# Designing a helical minibinder for a bacterial HNH endonuclease

The starting design is a 63-residue minibinder that lays two helices against a bacterial HNH endonuclease.

Target sequence: MNRWNIPDWLEQEVTQRDTHCVYCGVEFSHSSQSRKSRPSWEHIINDATIITRSNIARCCVSCNASKGAKPLPVWLESSYCKNRNITKDSVAPVVRNALESDPFLKLY

Starting design: VKKKKTKKEKKKLKKIVFPIAKILRRSLYNITEKLSESGNEKELKKYQKIMKKIAKILLKLIQ

Folding the sequences together gives this model.
């Protein structure tokens, strides 16, 4: 279990699933060109207690830092996302599923 | 539309509703994952429908 309380089986599954940043699509390769393109652990819904395949993902350090604790719909309208063409339609399936399947997003 | 809630009353309601919604979101993600893992597609759809109804009610409370 890593420091985010992510069990080994989930870490392995998500690492195999998310070969690219779930937001900007940059590939996580051993030949990464910068620190900002390195993978980091992402909670799609900013609640560290939701440790599921549907909430745990890998995104690049740059996207992780930009999103921070912002609600996902709010962050997608940010200048960071606009400048990089990160949209509700371009994100990885795990992120699109959260946008489509979480009715509580509208509360925030 | 009945506009009986003041800005102060809406803020007070949000302080009650948001923690409840946080707990319900935890349940949403955990239960949908377990139902999906077990192949319980009928119950998954039923649960998702119920959670949508609850979220709609909570949204109306804070508007």
């Amino acid at each position: 279990m890593n420091r985010w309380n992510i069990p080994d089986w989930l870490e392995q599954e998500v690492t195999q699933r998310d070969t690219h940043c779930v937001y900007c699509g940059v590939e996580f390769s051993h030949s990464s060109q910068s620190r900002k393109s390195r993978p980091s652990w992402e909670h799609i819904i900013n609640d560290a207690t939701i440790i599921t395949r549907s909430n745990i993902a890998r995104c690049c350090v740059s996207c992780n830092a930009s999103k921070g604790a912002k609600p996902l719909p709010v962050w997608l309208e940010s200048s960071y996302c606009k400048n990089r063409n990160i949209t509700k339609d371009s994100v990885a399936p795990v992120v699109r599923n959260a946008l489509e399947s979480d009715p509580f997003l509208k509360l925030y | 539309v009945k506009k009986k809630k003041t800005k102060k009353e809406k803020k007070k309601l949000k302080k009650i509703v948001f923690p409840i919604a946080k707990i319900l979101r935890r349940s949403l993600y955990n239960i949908t994952e377990k139902l999906s893992e077990s192949g319980n597609e009928k119950e998954l759809k039923k649960y998702q429908k119920i959670m949508k109804k609850i979220a709609k009610i909570l949204l109306k409370l804070i508007q």

The binder's first helix runs from the target's Leu107 and Tyr108, past Phe104 and Asp102, to a loop bearing Asp47 and Arg53. Its second helix covers a nonpolar patch formed by the target's Pro103, Phe104 and Leu107.

All structures and outcomes here are computed, and none has been checked by experiment. Each round makes one swap in the baseline, the best design so far, and a swap is carried forward only if it improves on that baseline.

## Round 1: L58Q

Leu58, on the binder's second helix, rests against the target's Leu107. What does L58Q do?

Predicted affinity falls sharply, and the binder can no longer be placed reliably. A polar amide probably suits this greasy patch poorly.

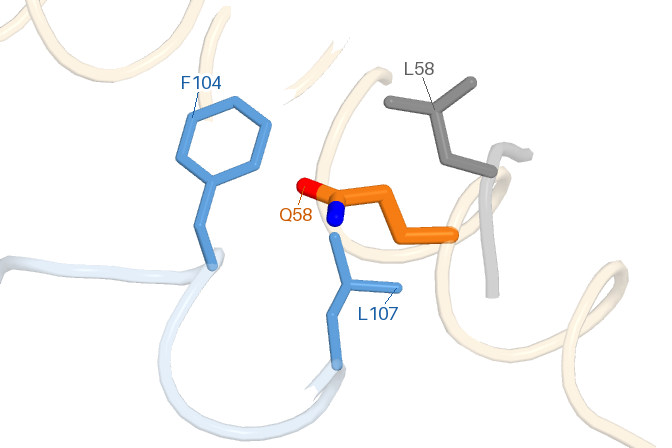
L58Q laid onto the earlier design's pose, with the old side chain gray, the new one orange and the target's Phe104 and Leu107 blue. Only one of the repeated predictions is pictured each time, with dashes for its possible hydrogen bonds; only those that persist from model to model count as bonds in the text.

## Round 2: K56D

Lys56, also on the binder's second helix, has no steady partner on the target. Does reversing its charge with K56D matter?

The swap is computed to be favorable and joins the baseline. Asp56 forms a salt bridge with the target's Lys106, which probably explains the gain. The binder's Leu58 also picks up the target's Phe104, though binder Lys52 now lies near the like-charged Lys106.

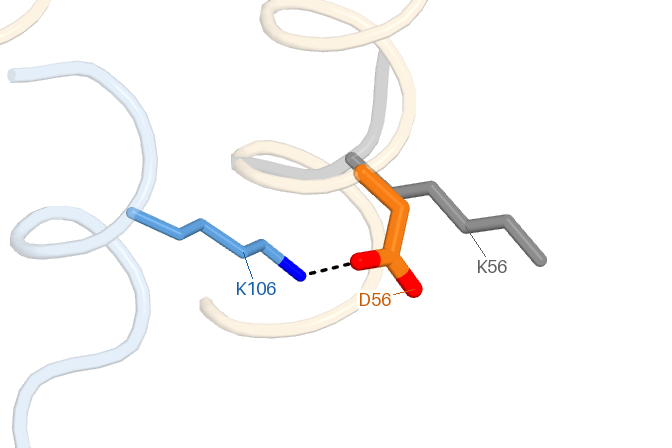
K56D beside the target's Lys106.

## Round 3: E37D

Glu37, on the binder's first helix, forms a salt bridge with the target's Arg53. How does the shorter acid of E37D fare?

Predicted affinity is about the same. Asp37 still pairs with Arg53, while the binder's Glu33 loses its own salt bridge to that arginine at no evident cost.

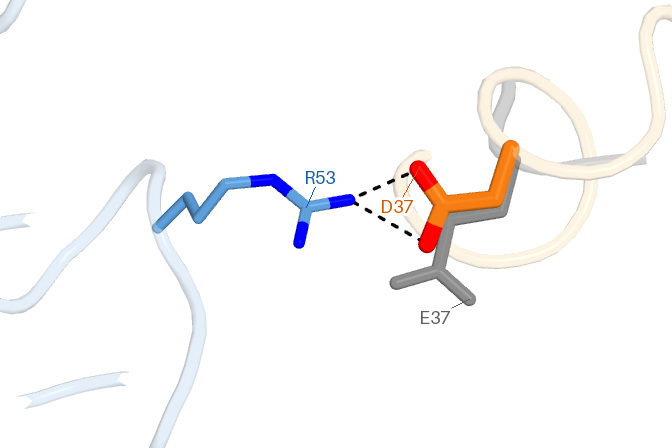
E37D beside the target's Arg53.

## Round 4: E33K

The binder's Glu33 lies against Thr52 and Arg53 in the target's loop, pairs with the arginine's charge and hydrogen-bonds to the backbone of Arg53 and Ser54. What follows from E33K?

The variant is a far poorer predicted binder. Lys33 touches only Thr52, and the binder's Glu37 loses its salt bridge too. Lysine cannot accept hydrogen bonds and is likely repelled by Arg53.

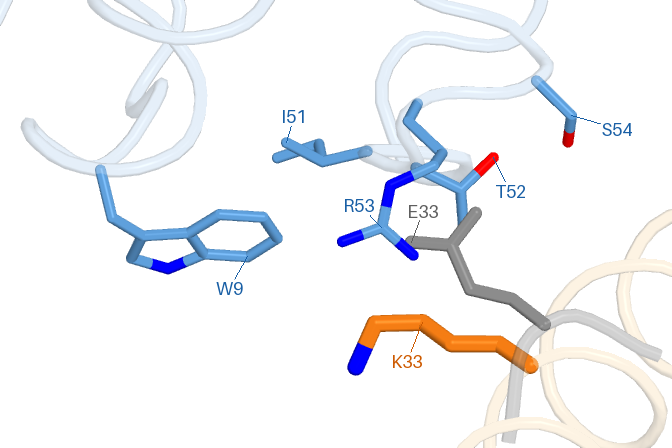
E33K with the target's Thr52, Arg53 and Ser54.

## Round 5: E33D

E33D shortens that same binder glutamate, which meets both the side chain of the target's Arg53 and the loop backbone. What is the effect?

The calculation disfavors it, though less than the lysine. Asp33 keeps the salt bridge and still touches Thr52 and Arg53, but the backbone hydrogen bonds vanish. This suggests that reach matters here as well as charge.

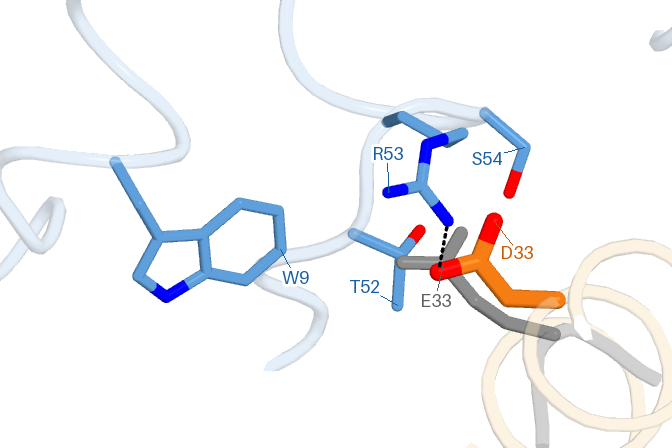
E33D with the target's Thr52, Arg53 and Ser54.

## Round 6: F18W

Phe18, on the binder's first helix, leans on the target's Leu107 and Tyr108. How does the larger ring of F18W do?

Predicted affinity falls. Trp18 stays against Tyr108 and adds hydrogen bonds involving backbone atoms, but gives up the packing against Leu107. That nonpolar contact may be worth more than the new bonds.

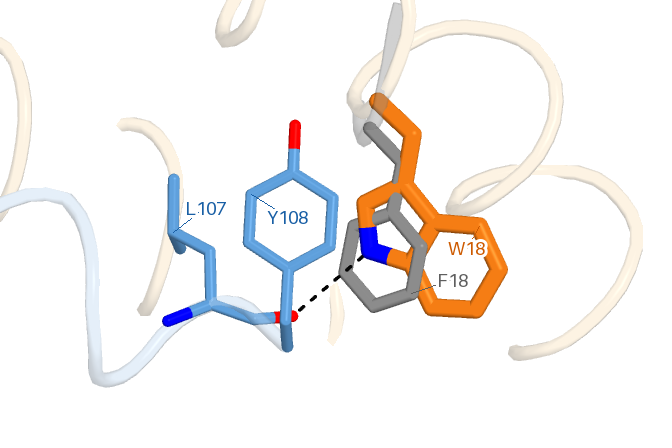
F18W beside the target's Leu107 and Tyr108.

## Round 7: R26H

At the target's loop, the binder's Arg26 forms a salt bridge with Asp47, hydrogen-bonds to Thr49 and touches Ile50. What comes of R26H?

Predicted binding hardly changes. His26 loses the salt bridge but sits against Thr49 and Ile50 and hydrogen-bonds to the Thr49 backbone, which may compensate.

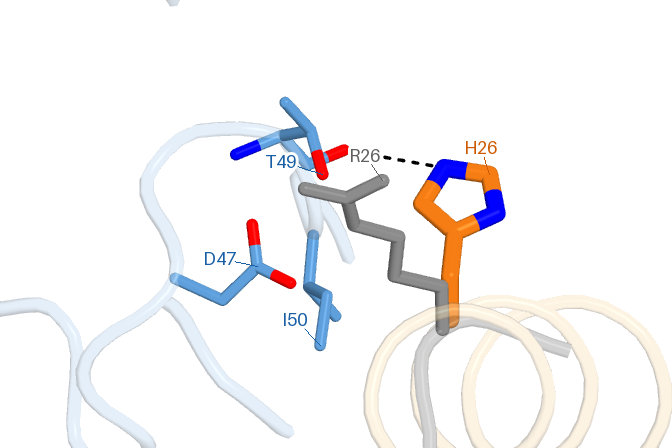
R26H with the target's Asp47, Thr49 and Ile50.

## Round 8: L28F

Leu28, on the binder's first helix, contacts the target's Asp102 and Phe104. Does L28F make a difference?

The calculation finds little to choose between them. Phe28 spreads onto the target's Ser101 and Pro103 as well, so a wider footprint need not raise predicted affinity.

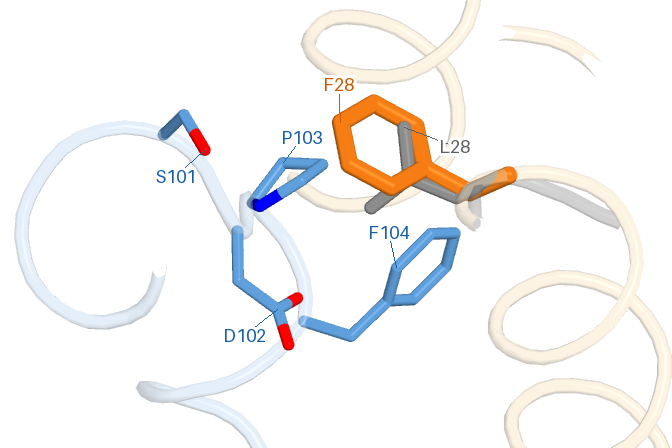
L28F with the target's Ser101, Asp102, Pro103 and Phe104.

## Round 9: Y29Q

The binder's Tyr29 nestles among the target's Ile45, Ile50, Ser54 and Asn55 and hydrogen-bonds to Asp102. What happens when Y29Q removes the ring?

The swap is computed to be roughly neutral. Gln29 still touches both isoleucines and hydrogen-bonds to the target's Thr52 and Ser54, perhaps offsetting the lost bond to Asp102.

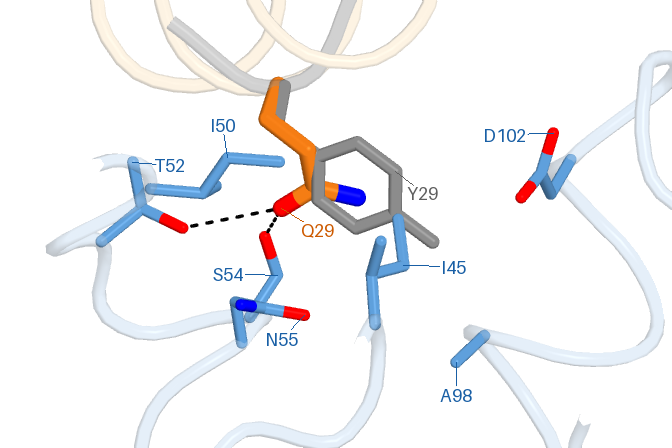
Y29Q among the target's Ile45, Ile50, Thr52, Ser54 and Asp102.

## Round 10: R25V

Arg25, on the binder's first helix, stretches across the target's Ile45, Phe104 and Tyr108 and forms a salt bridge with Asp102. How does R25V fare?

It is strongly disfavored by the calculation, which yields no trustworthy bound arrangement. Valine is probably too short for this site and offers Asp102 no polar partner. Its branched shape also tends to suit helices poorly.

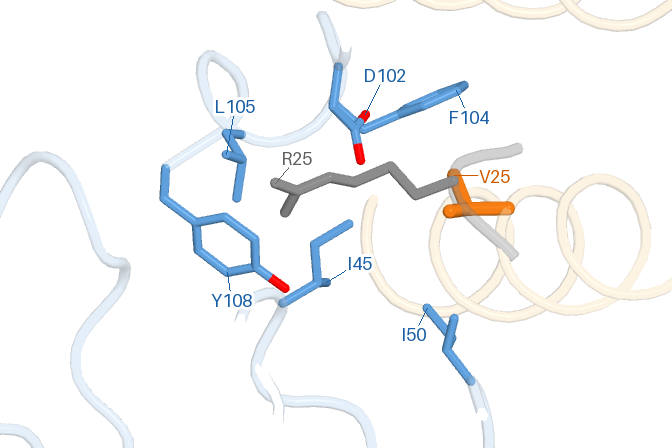
R25V among the target's Ile45, Asp102, Phe104 and Tyr108.

## Round 11: Y29S

The binder's Tyr29 spans the gap between the target's loop and Asp102. What does trimming it with Y29S do?

Predicted affinity holds about level. Ser29 loses the ring's packing but hydrogen-bonds to the target's Thr52 and Ser54, as glutamine does, and the binder's Lys22 now touches the target's Asp47. These loop contacts may make up the difference.

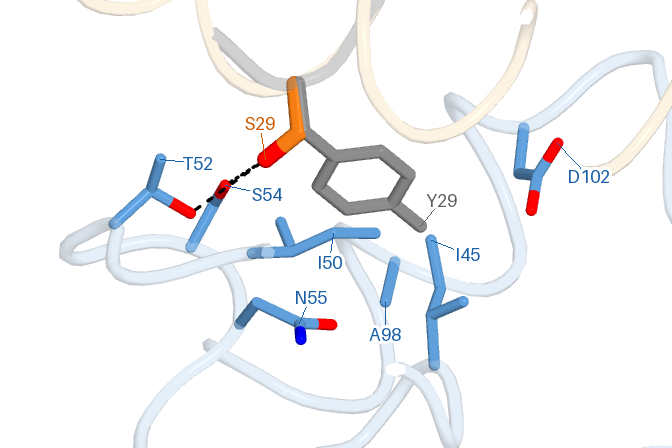
Y29S among the target's Ile45, Ile50, Thr52, Ser54 and Asp102.

## Round 12: L59I

Leu59, on the binder's second helix, lies against the target's Lys106 and Leu107. Does moving its branch point with L59I matter?

The variant is a comparable predicted binder. Ile59 keeps only the Leu107 contact, and the salt bridge from the binder's Asp56 to Lys106 disappears. That bridge may therefore be only part of the benefit of K56D, with removal of a positive charge also contributing.

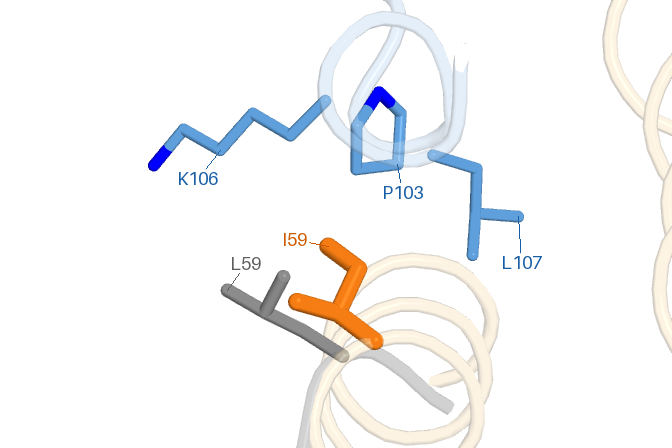
L59I with the target's Pro103, Lys106 and Leu107.

## Round 13: F18M

The ring of the binder's Phe18 meets the target's Leu107 and Tyr108. What if F18M puts a flexible chain there?

Computed binding is essentially unchanged. Met18 reaches both residues, suggesting that this position needs nonpolar contact more than aromaticity.

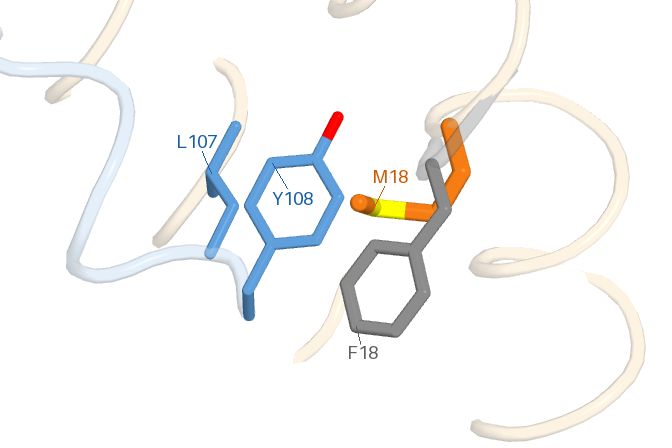
F18M beside the target's Leu107 and Tyr108.

## Round 14: L59F

L59F places a ring where the binder's Leu59 touches the target's Lys106 and Leu107. How does it compare?

The calculation rates the two about equally. Phe59 keeps both partners, so this position seems to accept several hydrophobic shapes.

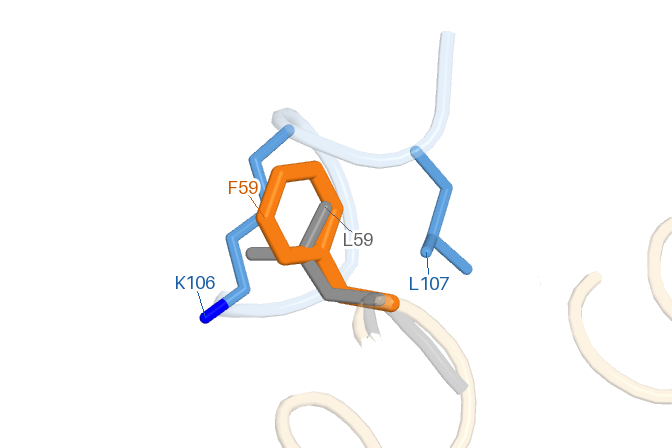
L59F beside the target's Lys106 and Leu107.

## Round 15: V17A

Val17, on the binder's first helix, makes no lasting contact with the target. What does V17A do?

Predicted affinity barely moves. Ala17 finds no steady partner either, which probably explains the indifference.

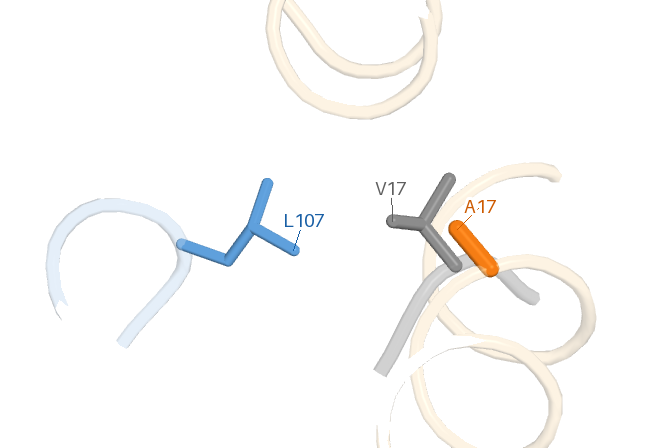
V17A with the target's Leu107.

## Round 16: R25Q

The binder's Arg25 pairs with the target's Asp102 and lies along Ile45, Phe104 and Tyr108. What happens when R25Q substitutes a neutral amide?

Predicted affinity rises, and R25Q joins K56D in the baseline. Gln25 hydrogen-bonds to Asp102 and Tyr108 while fitting against both and against Phe104. Taken with the valine result, this suggests that the site rewards reach and hydrogen bonding without requiring a charge.

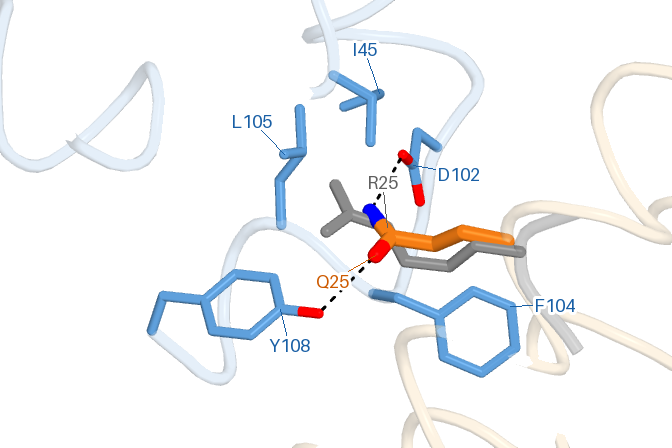
R25Q among the target's Ile45, Asp102, Phe104 and Tyr108.

## Round 17: F18M

With Gln25 in the binder, its Phe18 still rests on the target's Leu107 and Tyr108. How does F18M fare in this setting?

Once more it is computed to be about neutral. Met18 preserves both contacts and again appears to be an adequate stand-in for the ring.

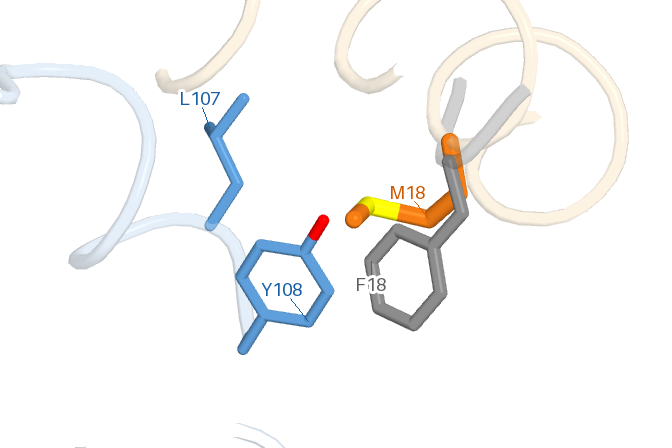
F18M with the target's Leu107 and Tyr108.

## Round 18: L58Q

In this baseline, the binder's Leu58 touches the target's Phe104 as well as Leu107. What does L58Q do here?

The variant is a far poorer predicted binder, again with no dependable placement. Several neutral swaps lose the contact between Leu58 and Phe104, so the likelier problem is a polar group in a hydrophobic cluster, possibly unsettling the binder's own helix packing too.

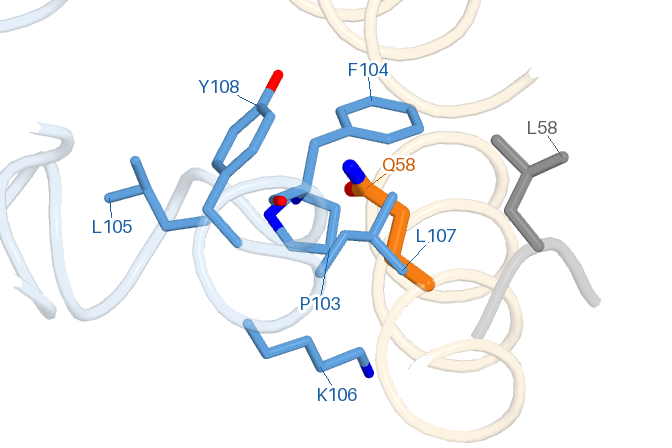
L58Q laid onto the earlier design's pose, with the target's Pro103 through Tyr108.

## Round 19: Y29H

The binder's Tyr29 contacts the target's Ile45, Ile50 and Ser54 and hydrogen-bonds to Asp102. How does the smaller ring of Y29H do?

The swap is computed to be unfavorable. His29 touches both isoleucines and hydrogen-bonds to Ser54 and Asp102, so the contacts do not readily explain the drop. It lacks the bond to the target's Thr52 that glutamine and serine make, but those swaps belong to an earlier baseline.

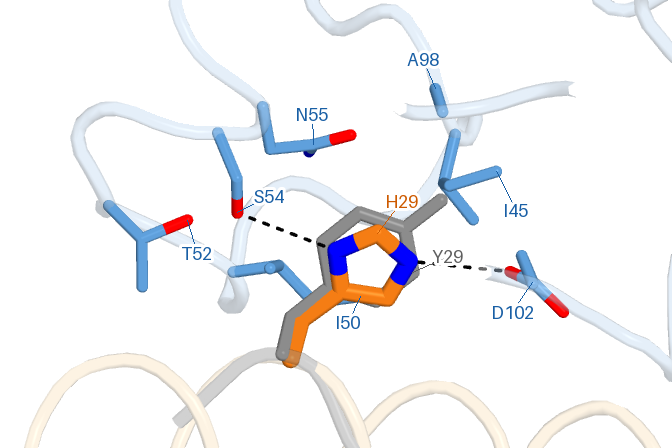
Y29H among the target's Ile45, Ile50, Thr52, Ser54 and Asp102.

## What this target wants from a binder

The best design carries K56D and R25Q. It is a far better predicted binder than the starting design, and its interface is modelled with confidence.

Final design: VKKKKTKKEKKKLKKIVFPIAKILQRSLYNITEKLSESGNEKELKKYQKIMKKIADILLKLIQ

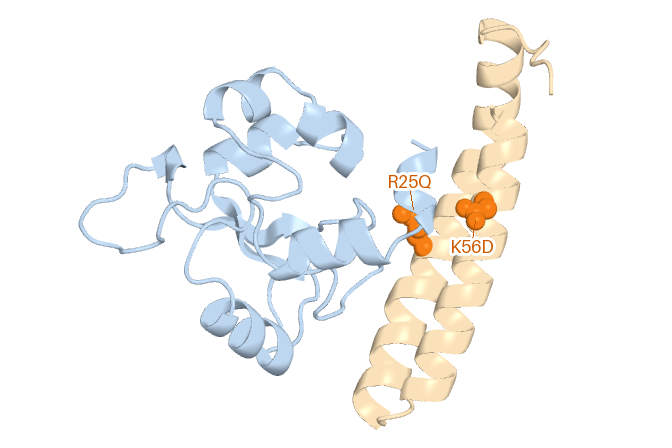
The whole final complex, with the target pale blue, the binder pale orange and the side chains that differ from the start as orange spheres.

The predictions favor a hydrophobic face over the target's Pro103, Phe104 and Leu107, built from the binder's Leu58 together with Phe18, Leu24, Leu28, Met51, Ala55, Leu59 and Ile62. There is room for methionine at binder position 18, phenylalanine at 28, and isoleucine or phenylalanine at 59.

Around that face, they favor glutamine at 25 to bond with the target's Asp102 and Tyr108, aspartate at 56 opposite its Lys106, and glutamate at 33 to reach its Arg53 and the loop backbone. Binder position 37 accepts either acid, and 26 takes arginine or histidine. Tyrosine suits 29, with glutamine and serine comparable at least alongside the binder's Arg25.

The calculation most strongly disfavors glutamine at binder position 58, valine at 25 and lysine at 33. Aspartate at 33, tryptophan at 18 and histidine at 29 carry smaller but clear predicted costs.